The target was the tRNA threonylcarbamoyladenosine biosynthesis protein TsaE from Campylobacterota.

Target sequence: MCKEFLLGEDEIEVIISYLKELLENRDCIVILRGDLASGKTTLVKHFVKAIGLDDVVNSPTFSLQVVYGNEIFHYDLYNKTLEEFISLGMLEEFEKSGIHFVEWGSGKLENILNDYGFDVIVLDILKKDDKRLYKIDA

Starting nanobody sequence: EVQLVESGGGVVQPGRSLRLSCAASGFILRKYFMHWVRQAPGKGLEWIGNIRLLGRTDYNPSLKSLVTISRDDSTNTLYLQMNSLRAEDTAIYYCARYNNRTRLFDYWGKGTLVTVSS

Structure prediction before any mutation:
């Protein structure tokens, strides 16, 4: 089911509250899509804070994975091919209990994960003047 | 309709091996974490192990050297191989499906009884 939120910078808690409810007691992979500076890492930062974690959130662009509170896993595929990502054993990491945020996840990755039976949602972030459109395909 | 049916139980002598089967219908077995759990007489449930989506297995450390979990995707069947059976392995053995959308075991089989007796 597709759902959309058109939100200003000061309204990000609307999408965060929705995600908290959607992801409660759920092992899920959230593929984050959007151009550079669209707000993907910022969304992860607000989510981590909203569930009570004090971890410093930065994009793991140059590492394989960052983990927050043993329950939030954060990945960035900007500098990796899908084949490199898989060869490093990262699909096995998706089997760990928790929420997995994947920045720059391709449609090819989405299809692979669905074929294996992973629970996948896609969140697109689009800049719209001084606001952002969040599109969730769950 | 989702259904899990265990089979292969019975009376076996100590030291022998036994393979249990869990036939799944109504869903694609390899798309779920599948678990084996047992209950000995007068005791609580004891987790045996699981098989994950990508085929990796995890085991109860106390049973790890004695059991192997596998699946056959072409027959939609989960297996539990048990070796060097002991009297304390006497139990009802269940297979269960884990649902990652709810973090619950949503379907269980009726169980198959294994009795290890000399």
């Amino acid at each position: 089911m597709c759902k959309e939120f058109l939100l200003g910078e000061d309204e990000i808690e609307v999408i965060i509250s929705y995600l908290k409810e959607l992801l409660e007691n759920r092992d899920c992979i959230v593929i984050l899509r959007g151009d550079l500076a669209s707000g993907k890492t910022t969304l992860v930062k607000h989510f981590v804070k909203a569930i009570g974690l004090d971890d410093v959130v930065n994009s793991p662009t140059f590492s394989l994975q960052v983990v927050y509170g043993n329950e939030i896993f954060h990945y960035d595929l900007y500098n990796k091919t899908l084949e490199e990502f898989i060869s490093l054993g990262m699909l096995e990491e998706f089997e760990k209990s928790g929420i997995h945020f994947v920045e720059w996840g391709s449609g090819k990755l989405e299809n692979i994960l669905n074929d294996y039976g992973f629970d996948v949602i896609v969140l697109d972030i689009l800049k719209k003047d001084d606001k952002r459109l969040y599109k969730i395909d769950a | 309709e989702v259904q899990l049916v265990e089979s292969g139980g019975g009376v076996v002598q100590p030291g022998r091996s036994l393979r249990l089967s869990c036939a799944a219908s109504g869903f694609i077995l390899r798309k779920y974490f599948m678990h084996w759990v047992r209950q000995a007489p007068g005791k609580g449930l004891e987790w045996i192990g699981n098989i994950r989506l990508l085929g990796r297995t995890d085991y109860n450390p106390s049973l790890k050297s004695l059991v192997t979990i596998s699946r056959d995707d072409s027959t939609n069947t989960l297996y539990l191989q048990m070796n060097s059976l002991r009297a304390e392995d006497t139990a009802i053995y269940y297979c269960a499906r884990y649902n990652n959308r709810t973090r619950l075991f949503d379907y269980w089989g009726k169980g198959t009884l294994v009795t290890v007796s000399s």

All structures and outcomes described here were predicted by a computational model, and none was measured in an experiment.

The first mutant combined L53H, N100Y, T102N and R103F, and the modelled interface deteriorated sharply. In the starting binder, Arg103 had formed a salt bridge with target Asp27 and a hydrogen bond to the backbone of target Arg26, while binder Leu53 lay against target Phe118. The mutant could not be placed reliably. Phenylalanine cannot supply arginine's polar bonds, which made R103F a plausible cause, though its effect was not isolated.

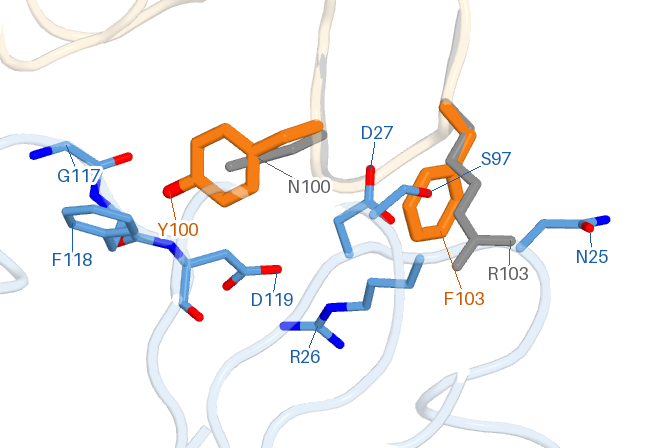
N100Y and R103F overlaid on the parent's pose, with old side chains in gray, new ones in orange and target residues, including Asn25, Arg26 and Asp27, in blue. Dashes in these pictures mark polar contacts in a single prediction; the discussion ignores those that don't recur across predictions.

R30S, R52E, L53I and N100G, made together on the unchanged parent sequence, also caused a large deterioration. Binder Arg30 had donated a hydrogen bond to the backbone of target Asp115, and binder Arg52 had rested against target Glu95. No trustworthy complex emerged. Shortening residue 30 and putting a negative charge beside the target's glutamate may both have contributed.

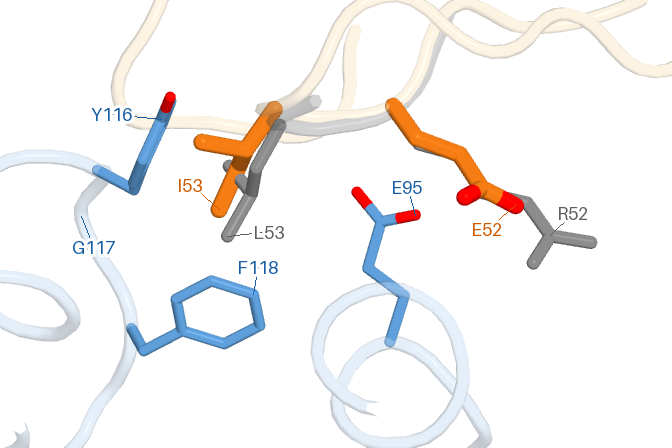
L53I and R52E overlaid on the parent's pose, near target Glu95, Tyr116, Gly117 and Phe118.

With K31Y alone, the modelled interface became far worse. The binder's Lys31, in CDR1, had packed against target Gly117, and with tyrosine there the model found no convincing arrangement. Contact with glycine means lying close to the main chain, where a flexible lysine may fit more easily than a rigid ring.

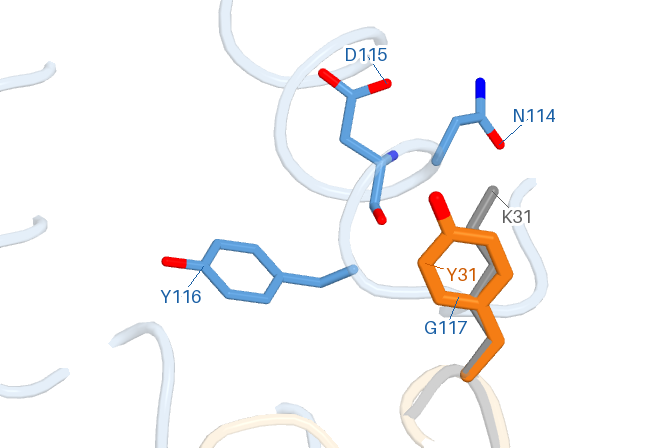
K31Y overlaid on the parent's pose, beside target Asn114, Asp115, Tyr116 and Gly117.

K31R kept the positive charge at that position, and the modelled interface deteriorated, though less steeply. The new arginine still lay against target Gly117 and added a hydrogen bond to the backbone of target Asp115. These contacts did not explain the decline, a reminder that an extra hydrogen bond need not make a better design.

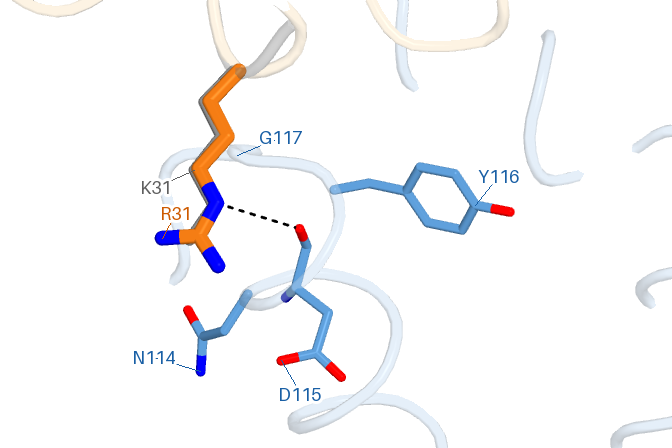
K31R beside target Asp115, Gly117 and their neighbours.

A large deterioration followed F33S, also in CDR1. The binder's Phe33 had packed against target Glu95, and the serine mutant had no dependable placement. A broad aromatic ring can cover the methylene groups of a glutamate, whereas serine was probably too small to do so.

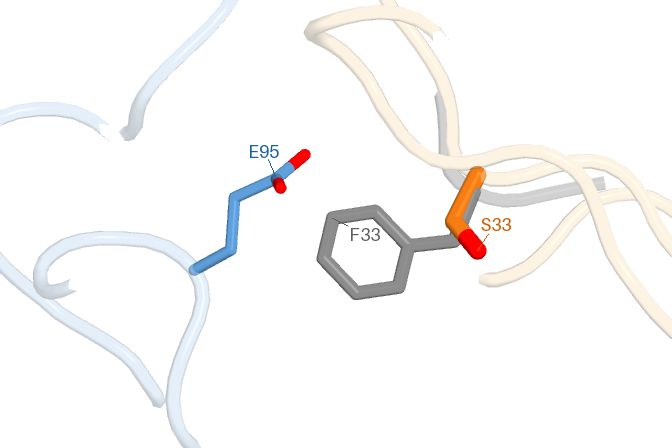
F33S beside target Glu95.

In CDR3, R101Y made the modelled interface much worse. Binder Arg101 had packed against target Asp119 and formed a salt bridge with it, despite lying near the like charge of target Arg26. With tyrosine, the binder's position became uncertain. This suggested that pairing with the aspartate was worth more than relief from the nearby positive charge.

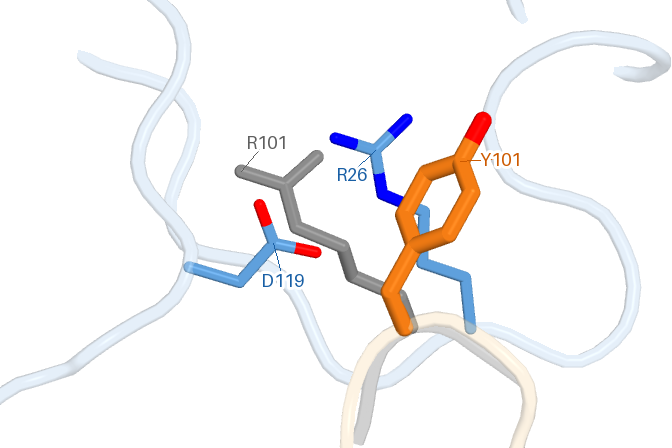
R101Y with target Arg26 and Asp119.

The next mutant carried K31H, and the modelled interface deteriorated severely. Lysine's contact with target Gly117 gave way to a complex the model could not settle. Histidine, tyrosine and arginine had now all fared worse at binder position 31, the rings most of all, consistent with a preference for a slender, flexible, positively charged side chain.

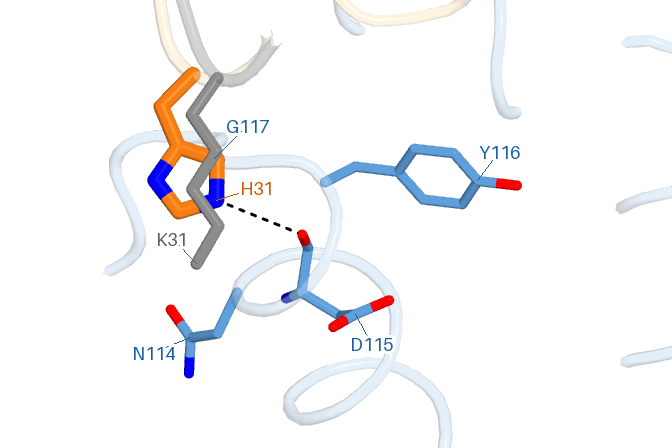
K31H near target Asn114, Asp115, Tyr116 and Gly117.

Pairing I28T with F33N worsened the modelled interface. Binder residue 28 made no lasting contact with the target as either isoleucine or threonine, while asparagine at 33 gave up the ring's packing against target Glu95. That loss seemed the likelier cause, although an indirect effect of I28T on CDR1 could not be excluded.

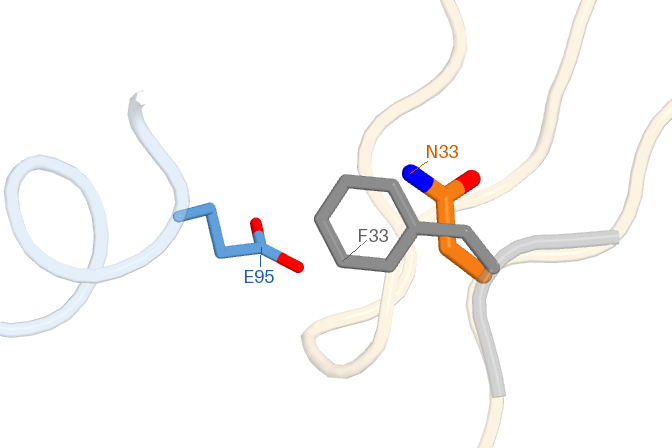
F33N next to target Glu95.

With N100R in CDR3, the modelled interface improved. Binder Asn100 had formed a main-chain hydrogen bond with the backbone of target Asp27. Arginine kept that bond and also packed against the aspartate, although binder Tyr98 lost its own hydrogen bond to the same residue. The added packing, and a positive charge near an acidic group, may have outweighed the loss. This mutant became the parent sequence.

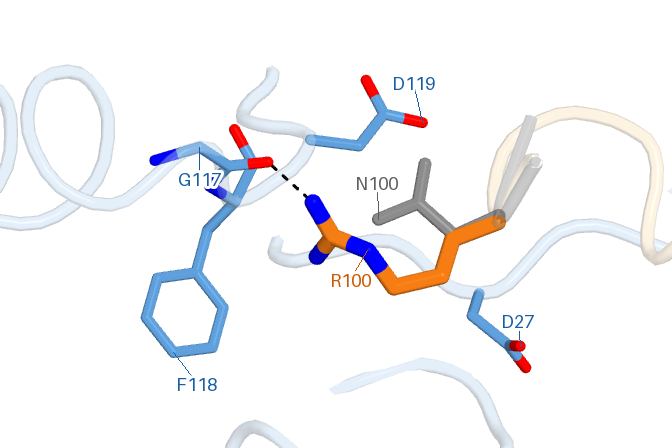
N100R among target Asp27, Gly117, Phe118 and Asp119.

Adding Y98H and T102N improved the modelled interface again. Binder Tyr98 had only grazed target Asp27, and histidine made no persistent contact. Binder residue 102 brushed target Asn25 both before and after, and binder Arg103 lost some packing against target Arg26. None of these changes accounted for the gain. Both substitutions joined N100R in the parent sequence.

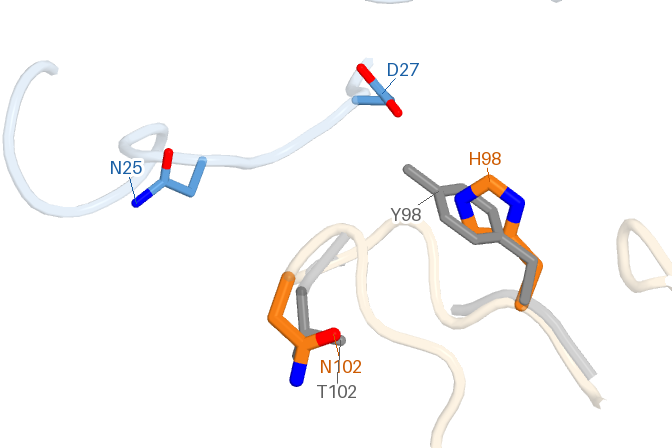
T102N and Y98H with target Asn25 and Asp27.

F33P together with N102D produced a steep deterioration. Proline lost the packing against target Glu95, and binder Arg100, which in this parent also reached that glutamate, lost its packing there and its hydrogen bond to the backbone. Binder Leu53 left target Gly117, while binder Leu54 gained contact with target Phe118. The new aspartate still only skimmed target Asn25, so the contacts pointed more toward F33P, though extra negative charge near an acidic surface may also have hurt.

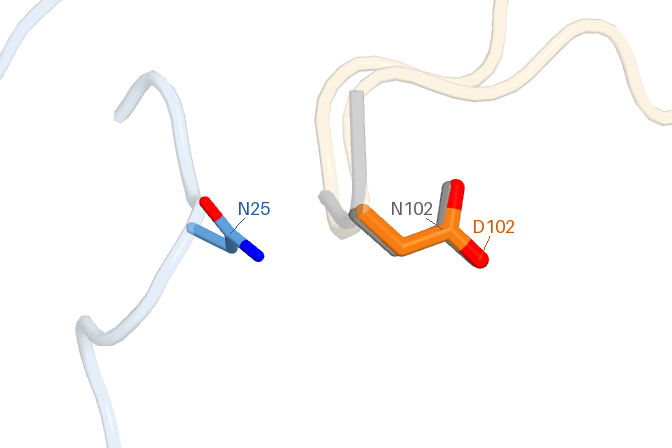
N102D beside target Asn25.

The reversion H98Y left the modelled interface essentially unchanged. Tyrosine made glancing contact with target Asp27, where histidine had made nothing steady. Because the two were interchangeable here, the earlier gain from Y98H and T102N probably came mostly from T102N, for reasons the contacts did not reveal. The parent sequence kept His98.

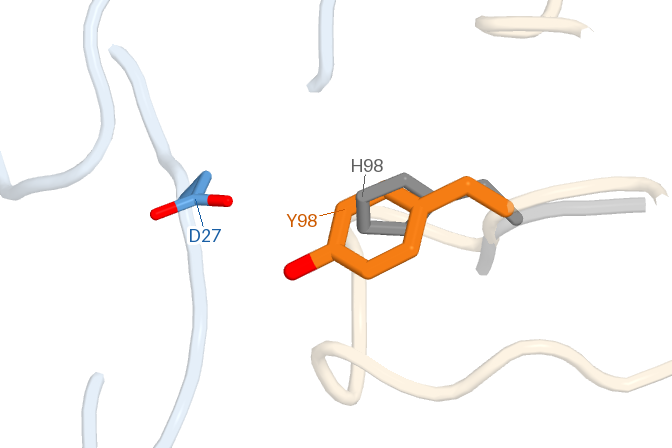
H98Y beside target Asp27.

When F33N was made on its own, the modelled interface deteriorated. Asparagine hardly reached target Glu95, and binder Arg100 again lost its packing and hydrogen bond at that residue. The binder's Phe33 therefore appeared to do double duty, touching the glutamate itself and helping CDR3 to reach it.

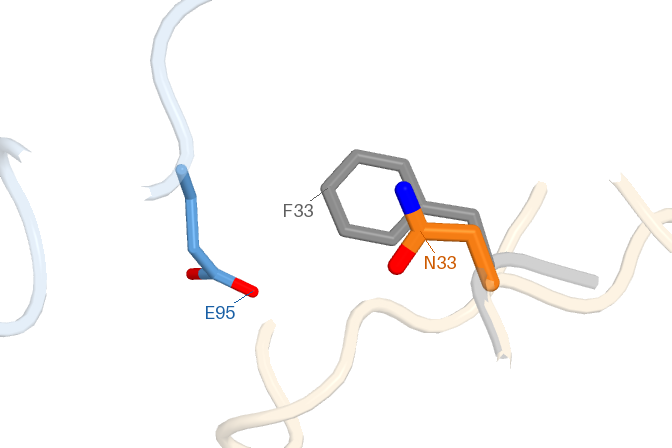
F33N shown with target Glu95.

A mutant bearing F33P, R100S, R101S and N102R fared far worse than the parent sequence. It removed the ring that met target Glu95, the arginine that lay against target Asp27 and Glu95, and the salt bridge to target Asp119. No credible pose remained. The new arginine, at a position that had scarcely met the target, evidently did not compensate, but the damage could not be assigned to one substitution.

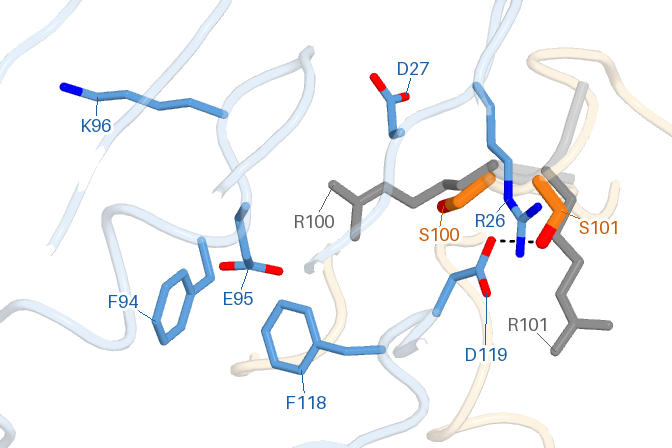
R100S and R101S near target Arg26, Asp27, Glu95 and Asp119.

In CDR2, R52N with L54Y led to a large deterioration of the modelled interface. Binder Leu54 had nestled among target Leu91, Glu92, Glu95 and Tyr116, with its backbone hydrogen-bonded to Glu95, the residue that binder Arg52 also touched. The mutant's placement was unreliable. Tyrosine may have been too bulky for this site between helices, although loss of the arginine could equally have mattered.

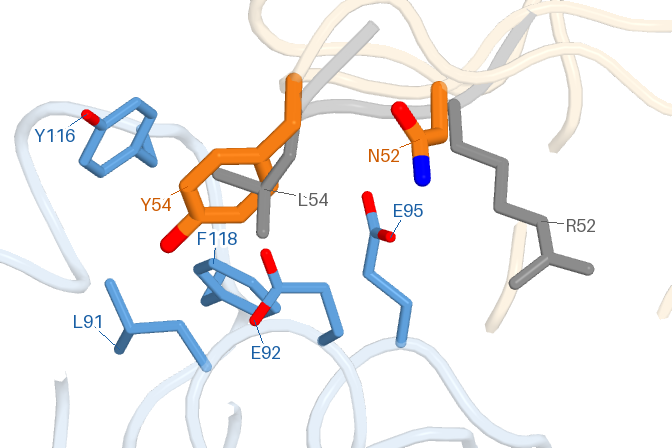
L54Y and R52N overlaid on the parent's pose, with target Leu91, Glu92, Glu95, Tyr116 and Phe118.

The modelled interface also deteriorated greatly with R52G and L53P. Glycine retained almost none of the arginine's contact with target Glu95. Proline packed against target Glu95, Tyr116 and Phe118 but lost leucine's backbone hydrogen bond to the glutamate, as expected of a residue with no amide hydrogen. Binder Arg100 also let go of that glutamate. New packing by binder Arg30 and Lys31 against target Tyr116, and by binder Leu54 against target Phe118, did not make up the difference.

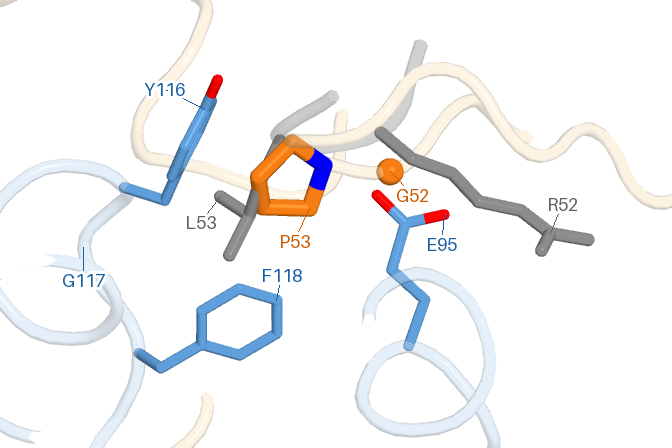
L53P and R52G with target Glu95, Tyr116, Gly117 and Phe118.

Combining F33T, R52G, L53V and F105L left the modelled interface far poorer. Valine preserved the backbone hydrogen bond to target Glu95 and lay against target Tyr116 and Phe118, while binder residue 105 had no stable contact in either form. However, binder residues 33, 52 and 100 lost most or all of their contact with the glutamate, and Arg100 also stopped packing against target Asp27. The backbone bond apparently was not enough without the surrounding side chains.

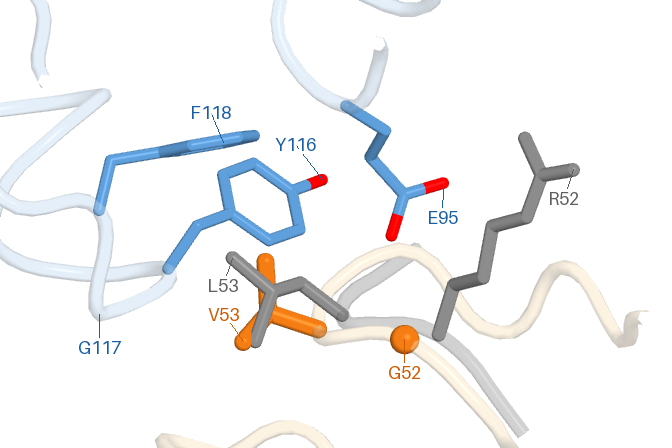
L53V and R52G with target Glu95, Tyr116, Gly117 and Phe118.

R56G, H98Y, R100P and R101K were introduced together, and the modelled interface improved. Binder Pro100 gave up arginine's contacts with target Glu95 but kept the main-chain hydrogen bond with target Asp27, presumably through its carbonyl, and packed against target Asp119. Binder Lys101 maintained the salt bridge to that aspartate, and glycine at 56 removed only a faint contact with target Glu92.

Meanwhile, binder Tyr98 hydrogen-bonded to target Asp27, binder Arg52 gained a salt bridge with target Glu95, and binder Arg103 regained its packing against target Arg26. Proline may have steadied CDR3, but no single substitution could be credited. All four were carried forward.

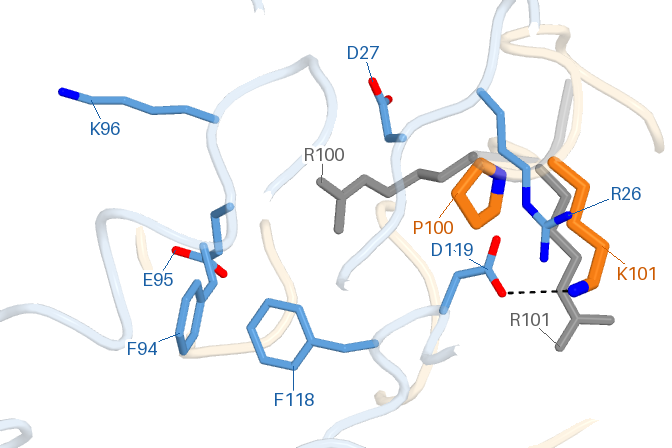
R100P and R101K near target Arg26, Asp27, Glu95 and Asp119.

That mutant was the best design overall, with a confidently predicted interface that was greatly improved over the start. Its net substitutions were R56G, N100P, R101K and T102N.

Final sequence: EVQLVESGGGVVQPGRSLRLSCAASGFILRKYFMHWVRQAPGKGLEWIGNIRLLGGTDYNPSLKSLVTISRDDSTNTLYLQMNSLRAEDTAIYYCARYNPKNRLFDYWGKGTLVTVSS

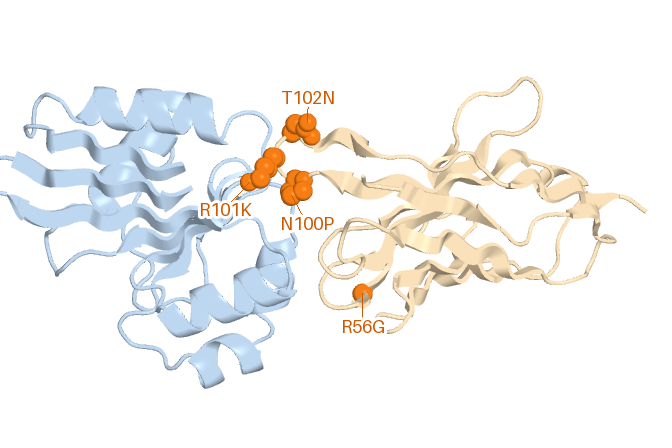
The whole final complex, with the target in pale blue, the binder in pale orange and the side chains that differ from the start as orange spheres.

Taken together, the predictions favored a binder that met the target's acidic residues with positive side chains: Arg52 for target Glu95, Arg103 for target Asp27, and lysine or arginine at 101 for target Asp119. Around target Glu95 they also favored nonpolar cover from binder Phe33, Leu53 and Leu54, with the leucines hydrogen-bonding to the glutamate through their backbones and packing against target Leu91, Tyr116 and Phe118. In CDR1, Arg30 reached the backbone of target Asp115, and lysine was the best residue tried at 31, against target Gly117.

The room for improvement lay mainly in CDR3. Binder position 100 accepted arginine or, alongside other changes, proline, each keeping the main-chain bond with target Asp27. Position 98 took tyrosine or histidine, and asparagine appeared preferable to threonine at 102. The predictions disfavored rings at binder position 31, smaller residues at 33 and loss of the positive charge at 101. Mutants that replaced binder Arg52, Leu53, Leu54 or Arg103 also fared badly, although those positions were only ever changed in combination.